Let's begin with the surface that our binder covered: a helical face of a bacterial DUF3037 domain-containing protein, together with the loops and short strand beside it. It offered a mixture of charged, aliphatic and aromatic side chains.

Here is the target: MHADKLYEYAVIRLVPKPEREEFFNIGVVMFSKKEKFIRVETKICPKKFALFCPELELKEIERSLDYFKKIANGDNFASPLSHLEIPERFRWLTAVRSAIIQTSRPHPGKSADLNKTFERLFAEAVL

And here is the starting binder, an antibody Fv: VH: EVQLVQSGAEVKKPGSSVKVSCKASGGFISNYSISWVRQAPGQGLEWMGAILGVYGDINYAQKFQGRVTITADESTSTAYMELSSLRSEDTAVYYCARELILIPVLSYWGQGTLVTVSS VL: NFMLTQPHSVSESPGKTVTISCTRSSGNGGLGSVQWYQQRPGSAPTTVIYEGDERASGVPDRFSGSIDSSSNSASLTISGLKTEDEADYYCQSFDMSTQLFVFGGGTKLTVL

Predicted structure:
Amino acid sequence: MHADKLYEYAVIRLVPKPEREEFFNIGVVMFSKKEKFIRVETKICPKKFALFCPELELKEIERSLDYFKKIANGDNFASPLSHLEIPERFRWLTAVRSAIIQTSRPHPGKSADLNKTFERLFAEAVL
Amino acid sequence: EVQLVQSGAEVKKPGSSVKVSCKASGGFISNYSISWVRQAPGQGLEWMGAILGVYGDINYAQKFQGRVTITADESTSTAYMELSSLRSEDTAVYYCARELILIPVLSYWGQGTLVTVSS
Amino acid sequence: NFMLTQPHSVSESPGKTVTISCTRSSGNGGLGSVQWYQQRPGSAPTTVIYEGDERASGVPDRFSGSIDSSSNSASLTISGLKTEDEADYYCQSFDMSTQLFVFGGGTKLTVL
Repeated sequence: MHADKLYEYAVIRLVPKPEREEFFNIGVVMFSKKEKFIRVETKICPKKFALFCPELELKEIERSLDYFKKIANGDNFASPLSHLEIPERFRWLTAVRSAIIQTSRPHPGKSADLNKTFERLFAEAVL
Repeated sequence: EVQLVQSGAEVKKPGSSVKVSCKASGGFISNYSISWVRQAPGQGLEWMGAILGVYGDINYAQKFQGRVTITADESTSTAYMELSSLRSEDTAVYYCARELILIPVLSYWGQGTLVTVSS
Repeated sequence: NFMLTQPHSVSESPGKTVTISCTRSSGNGGLGSVQWYQQRPGSAPTTVIYEGDERASGVPDRFSGSIDSSSNSASLTISGLKTEDEADYYCQSFDMSTQLFVFGGGTKLTVL
């Protein structure tokens, strides 16, 4: 009941053929400016990938998602993105920069426990 | 496996234009960022510009602004680079290259197209 | 706008170690994400190192990359040098604010 924490999140989407306007969810990125919090997780269902993405290379997608996570966490020391503050990293991650890996627009919310909220959002959107 | 196949060598006169094509053998070139890079004989690599994914945002190096036009045709999975007002110093091999998804590395390169500008 | 400076040439004997530097000109911001390409005569460049220190697929582990943020420089190091390593090497950085690619001038590696 106490101290709600403001956050924004976006759903990470795999878009195999943008012209068909089809996608499936593969992850969530969430941040809170005040709490200095950012978290990203991804999961690709192998059966969905095989059906939706026969023309894509899973290893290339996984490499790109590892890059995405490193930028979110500030772990890629050779990248200028890792030196940005958390709000700027979140804005970059949620900007449209690829036809194949995209995010939803950010959605605001309030939470008493950011990690529990993240886990619920991830289960609802991805699992 | 991704392969980029470029159009053949060209000989051009000063003042004319050249349009080089770059076709992805695996399709879906509109889904990727495609850069154009040239290399004059005995010289280094020089980035010219890129078309950025399906959104079609186009970035040109300042040196080529106003002379280069980069386009893509989704129906044929082909990107194009057109360079106008050609001069002898535009003699070079012109490469197209594809970025990795989300990573700014040029990992797939075309074979190159020699453009010779001579009177 | 920034420039990347590389030595014009380097040489070293087989079995030894060579390091090729890539330094950003002064200005705001860090060196950023750095890529290294190898180019043999008559061929298109191929990726050796991306993201500062990640080897591209198929690249031997005797190739390594590093970043020195204090000097705004990156290095490509080739240990156990072989004659087949003789090539031109280019560093490249990506400017996130302008979305422009910047190449270094290239370094000719000679294996004597």

I'll call the antibody's residues heavy or light, numbered sequentially along each chain rather than by an antibody scheme. Every structure and outcome here was computed, and none was confirmed by experiment. Each variant was compared with the best design up to that point, which I'll call the reference.

## Variant 1: heavy 98

We start in CDR-H3 with heavy R98→H. The arginine formed a salt bridge with target E60. Predicted affinity fell far below the reference. No reliable pose emerged, so I can only infer that a shorter, mostly neutral histidine could not replace that charge pairing.

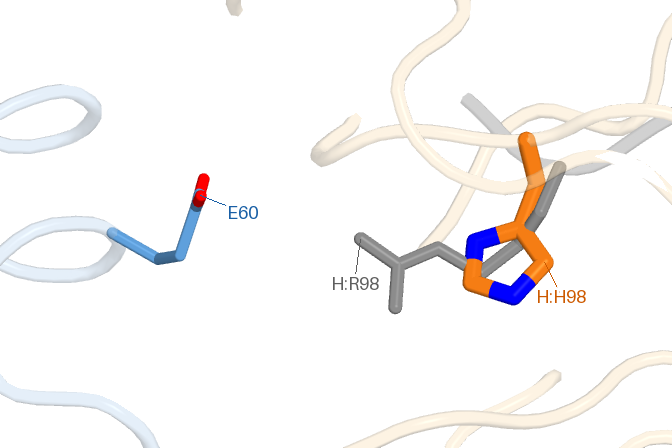
Heavy R98→H beside target E60, with the old side chain gray, the new one orange and the target blue. The close-ups each come from a single predicted structure, whose polar contacts are dashed; the discussion ignores those that don't recur across predictions.

## Variant 2: light 96

Light M96→F changed a CDR-L3 methionine that rested against target L81 and W92. Modelled against the target, this variant gained affinity and became the reference. Phenylalanine kept both contacts and added target P80, probably because its broad ring covered this hydrophobic patch more fully.

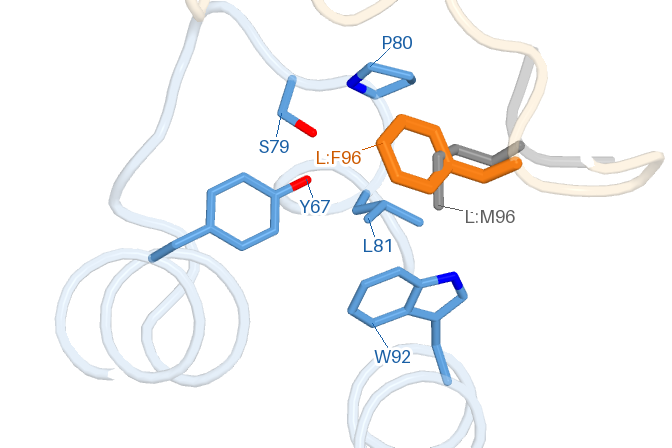
Light M96→F with target P80, L81 and W92.

## Variant 3: heavy 55

Heavy Y55→L replaced a CDR-H2 tyrosine that lay against target V96 and A99 and hydrogen-bonded to target Q102. With leucine introduced, binding was predicted to improve, and the mutation was carried forward. Yet leucine only grazed target V96. Elsewhere, light E51 traded a hydrogen bond to target N76 for one to S79. These contacts did not clearly explain the gain.

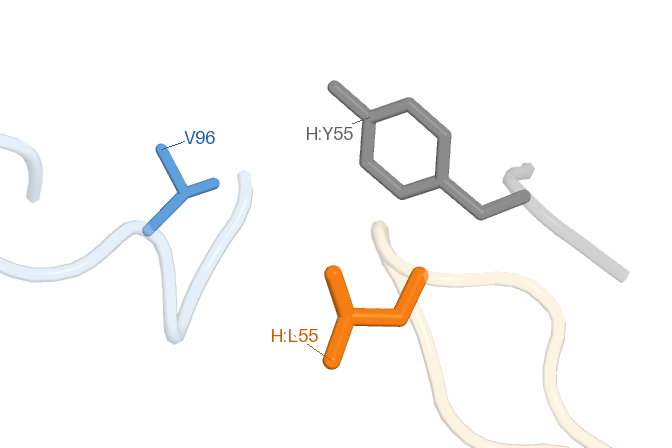
Heavy Y55→L near target V96, with the old binder laid onto the new pose.

## Variant 4: light 52

Next came light G52→N, at a CDR-L2 glycine that just brushed target A78. Computed affinity declined from the reference. Asparagine made only faint contact with target N76, A78 and S79. Light Y50 gained a hydrogen bond to target R63, but light E51 lost its bond to target S79. Perhaps the added side chain disturbed the loop.

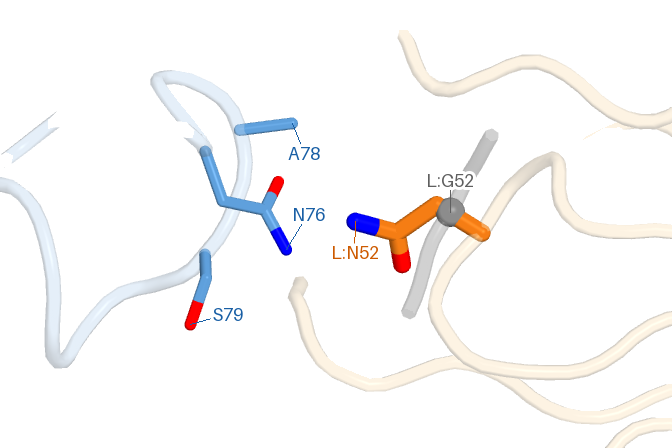
Light G52→N with target N76, A78 and S79.

## Variant 5: light 96

Light F96→L exchanged the ring lying on target P80, L81 and W92 for a branched side chain. The variant showed a large loss in predicted affinity. Leucine held on to target W92 alone, and the pose shifted, rearranging heavy-chain contacts too. I would infer that this patch needed breadth as well as hydrophobicity.

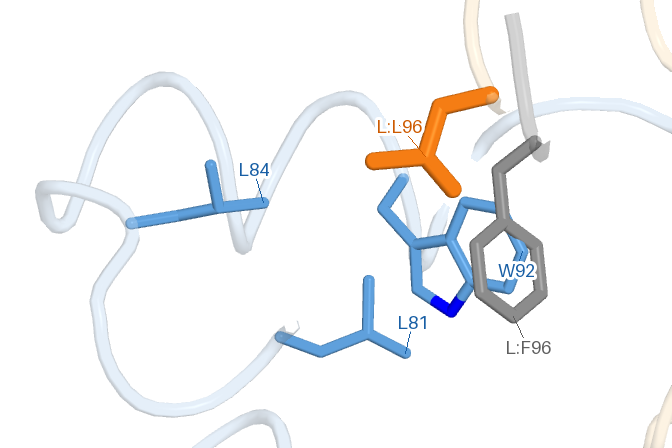
Light F96→L with target L81, L84 and W92, the old binder laid onto the new pose.

## Variant 6: light 50

Light Y50→W enlarged a framework residue that scarcely reached target R63. With tryptophan in place, binding was expected to stay about the same, so the reference stood. The new ring settled against target R63 and Y67, and light E51 gained a hydrogen bond to that tyrosine. Notice that the extra contact brought no evident benefit.

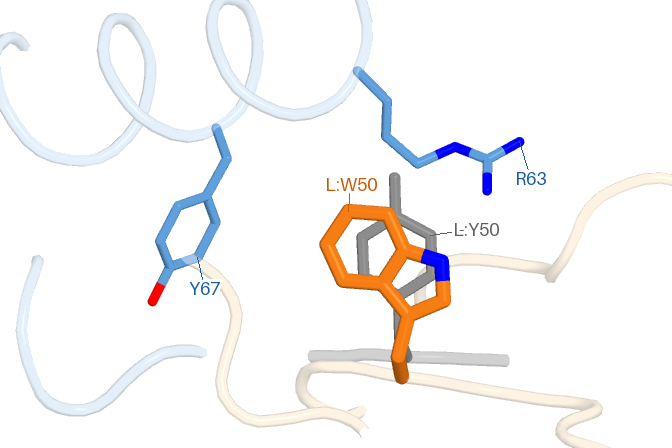
Light Y50→W with target R63 and Y67.

## Variant 7: heavy 102 and light 54

Now a pair, heavy L102→W + light E54→H. The leucine nestled against target Y67, S98 and I101, while the glutamate formed a salt bridge with target K70. Predicted affinity dropped steeply from the reference, and there was no trustworthy pose to inspect. Tryptophan may have been too bulky, and histidine gave up the negative charge, but we cannot separate those effects.

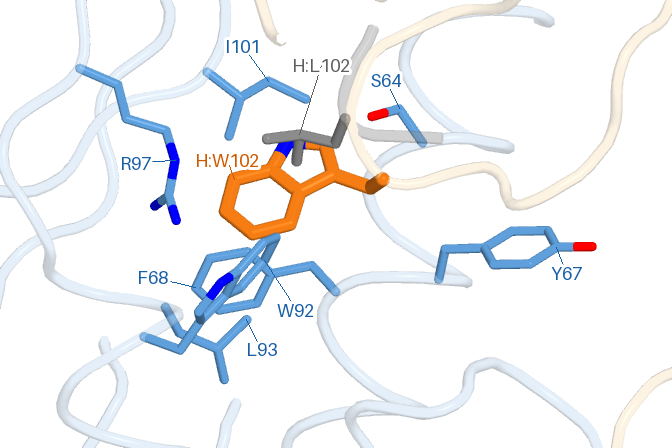
Heavy L102→W among target S64, Y67, F68, W92 and I101.

## Variant 8: heavy 108

Heavy Y108→S replaced a CDR-H3 tyrosine that hydrogen-bonded to target E60. Against the target, this variant suffered a large loss in computed affinity. Serine made no lasting contact, and CDR-H1 contacts changed, with heavy Y32 leaving target I100. Serine was presumably too short to reach, and the ring may also have supported the neighboring loops.

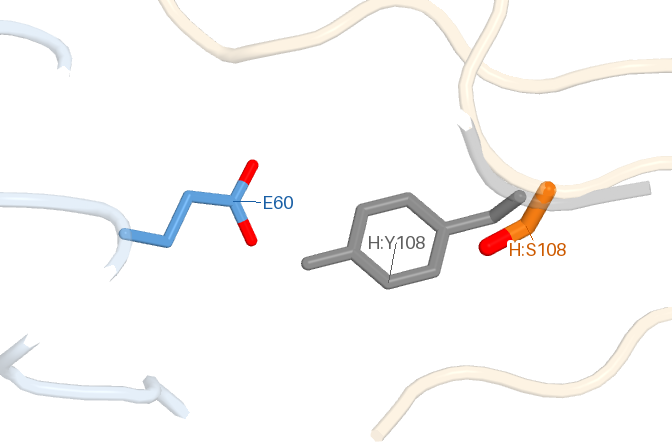
Heavy Y108→S with target E60.

## Variant 9: heavy 32 and light 53

In heavy Y32→W + light D53→M, the original tyrosine leaned on target I100, and the aspartate skimmed target N76 and A78. With both introduced, binding was predicted to weaken. Tryptophan touched target L56 and I100, and methionine met target F77. However, the hydrogen bonds from heavy Y108 to target E60 and from light E51 to target S79 disappeared. The new hydrophobic contacts may not have repaid those losses.

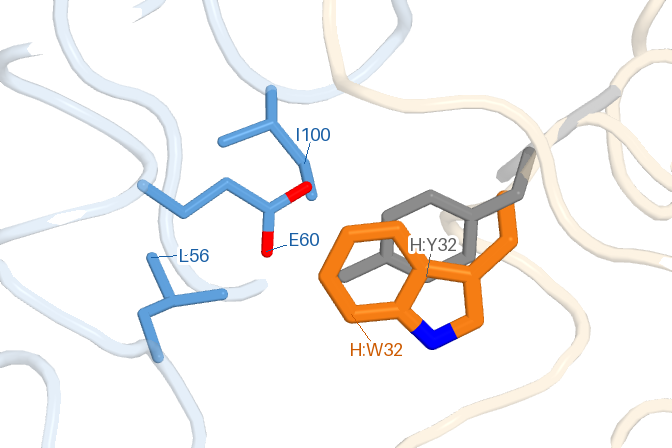
Heavy Y32→W with target L56, E60 and I100.

## Variant 10: heavy 102 and light 57

Heavy L102→G + light S57→K changed the leucine against target Y67, S98 and I101, along with a serine at the edge of target R63. Modelled affinity ended well below the reference, a large decline. Glycine only brushed target S64, Y67 and S98, and lysine found no steady partner. Losing the leucine plausibly left a gap and loosened CDR-H3, although the lysine could have contributed.

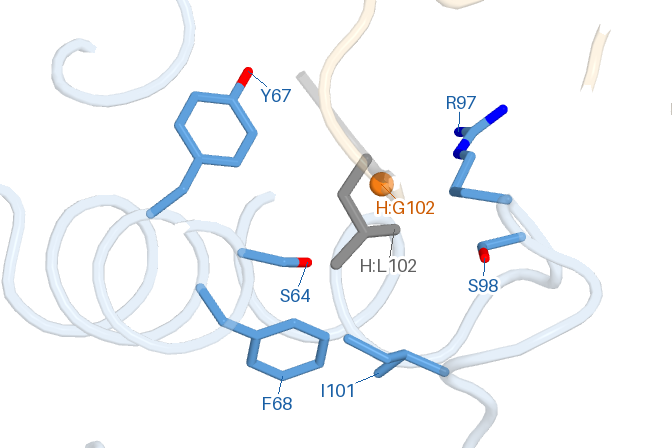
Heavy L102→G with target S64, Y67, S98 and I101.

## Variant 11: light 54 and 96

Light E54→Q + light F96→S involved the salt bridge to target K70 and the ring on target P80, L81 and W92. This variant showed a large predicted loss in affinity. Glutamine hardly reached target K70, and serine had no consistent contact. Heavy L102 picked up target F68 and V96, but that apparently could not offset removing both a charge and a hydrophobic surface.

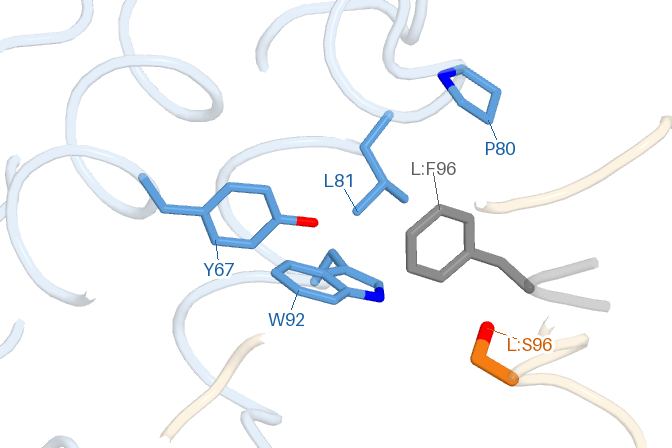
Light F96→S with target P80, L81 and W92.

## Variant 12: heavy 33 and 55

Heavy S33→Y + heavy L55→Y changed a CDR-H1 serine with no steady contact and the leucine that grazed target V96. With both tyrosines present, binding was predicted to improve, and this became the reference.

Heavy Y33 lightly touched target R97. Heavy Y55 recovered its contacts with target V96 and A99 and its hydrogen bond to Q102, while heavy V54 moved onto target P18. Remember, though, that removing this same tyrosine had helped earlier. Heavy Y33 may have supplied the gain or changed what suited heavy position 55, but it was never tested alone.

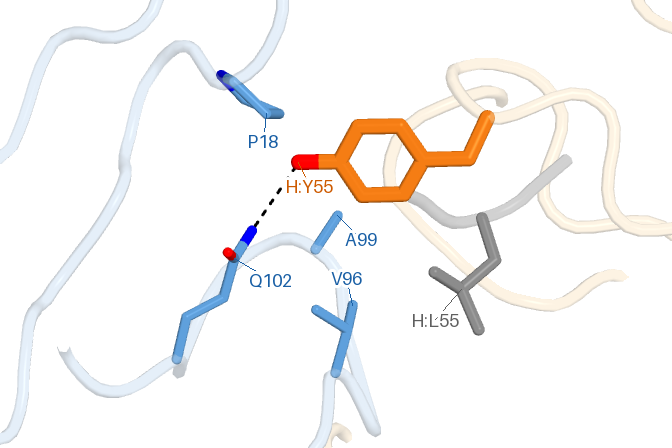
Heavy L55→Y with target P18, V96, A99 and Q102, the old binder laid onto the new pose.

## Variant 13: heavy 27

Heavy G27→A added a methyl group where CDR-H1 glanced off target E55. Predicted affinity showed no real departure from the reference, which was kept. Alanine made no stable contact, and light E51 lost a hydrogen bond to target Y67. This peripheral position seemed to tolerate either small residue.

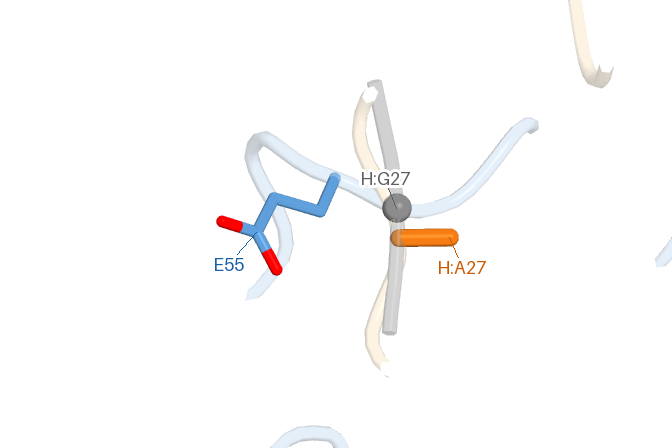
Heavy G27→A near target E55.

## Variant 14: heavy 98 and 101

Consider heavy R98→K + heavy I101→Y. The arginine paired with target E60. The isoleucine fitted against target E60, S64, I100 and I101, with backbone hydrogen bonds to the first two. The modelled result was a large loss in affinity.

Lysine kept the salt bridge. Tyrosine contacted target E60, I61 and I100 and kept the backbone bond to target S64, but lost the one to E60. Next door, heavy L102 came away from target Y67. I suspect the larger ring displaced the loop, though a cost from lysine cannot be excluded.

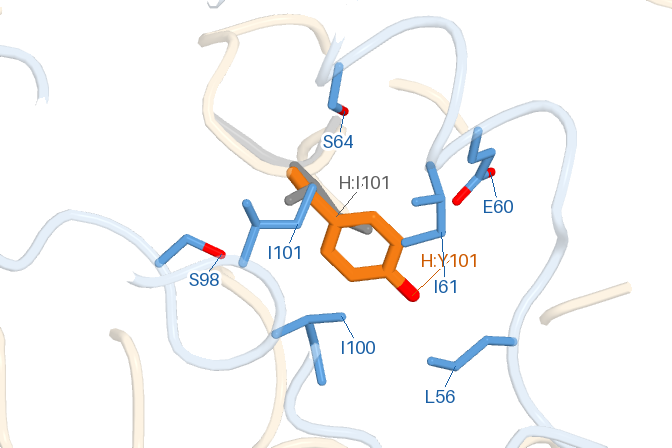
Heavy I101→Y with target E60, I61, S64, I100 and I101.

## Variant 15: heavy 108

Heavy Y108→H changed a tyrosine that, in this reference, only just reached target E60. With histidine introduced, binding was expected to remain about level, and the reference stayed. Histidine had no persistent target contact. Set beside the serine result, this suggested that a ring mattered more than the hydrogen bond, although the two were tested in different references.

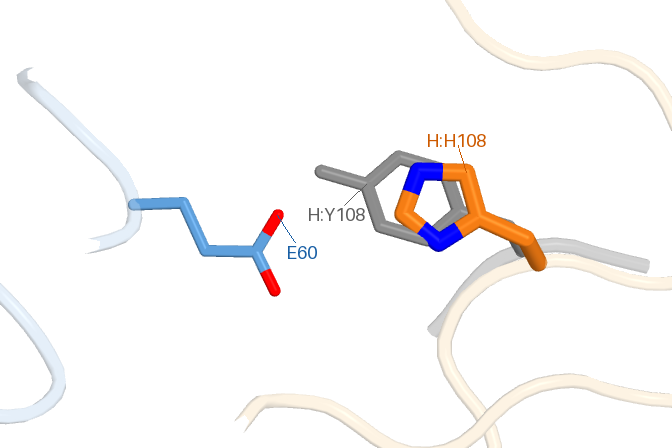
Heavy Y108→H with target E60.

## Variant 16: heavy 28 and light 96

Heavy F28→S + light F96→L replaced two phenylalanines, the first against target E55 and the second against target P80, L81 and W92. Computed affinity declined from the reference. Serine made no steady contact, while leucine retained target L81 and W92 but missed P80. That fitted the earlier leucine result, though each mutation's share remained unknown.

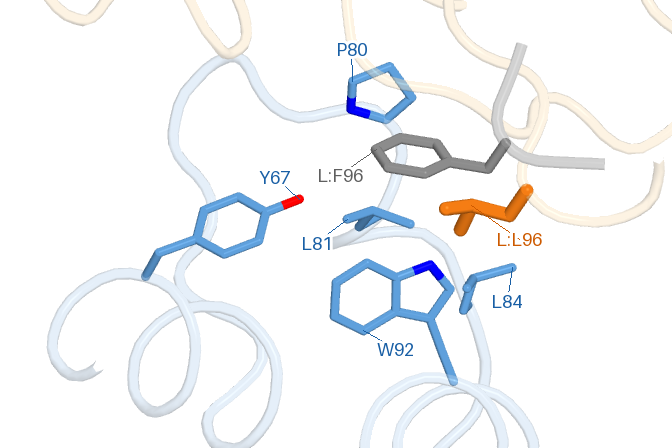
Light F96→L with target P80, L81 and W92.

## What the predictions favored

The best design overall was variant 12, with a confidently modelled interface and predicted binding far better than the start. It carried heavy S33→Y + light M96→F, heavy position 55 having returned to tyrosine.

Here is its sequence: VH: EVQLVQSGAEVKKPGSSVKVSCKASGGFISNYYISWVRQAPGQGLEWMGAILGVYGDINYAQKFQGRVTITADESTSTAYMELSSLRSEDTAVYYCARELILIPVLSYWGQGTLVTVSS VL: NFMLTQPHSVSESPGKTVTISCTRSSGNGGLGSVQWYQQRPGSAPTTVIYEGDERASGVPDRFSGSIDSSSNSASLTISGLKTEDEADYYCQSFDFSTQLFVFGGGTKLTVL

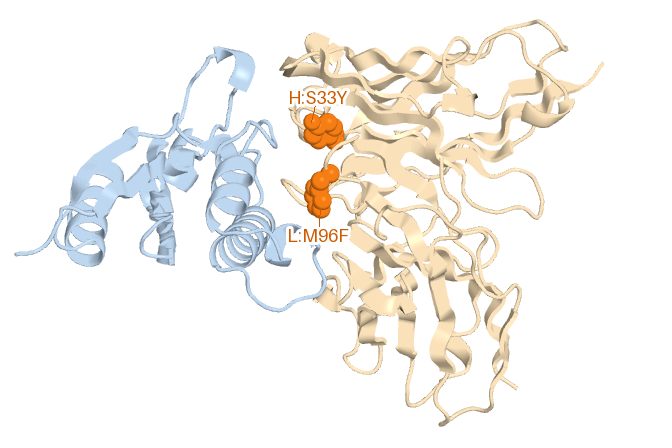
The whole final complex, with the target pale blue, the binder pale orange and side chains that differ from the start as orange spheres.

So what did this target want? At the center, the predictions favored a positive charge at heavy 98 facing target E60, and medium-sized aliphatic side chains at heavy 101 and 102, fitted between the target's helix and its S98 to I101 stretch. On the light side, they favored phenylalanine at 96 over target P80, L81 and W92, and an acid at light 54 facing target K70. The evidence for heavy 101, heavy 102 and light 54 came only from paired mutations.

Around that center, they favored tyrosines at heavy 33 and 55 together, a ring at heavy 108, and glycine over asparagine at light 52. They argued against giving up the salt bridges, shrinking light 96, greatly resizing the central CDR-H3 side chains, or adding bulk at the rim simply to make more contacts.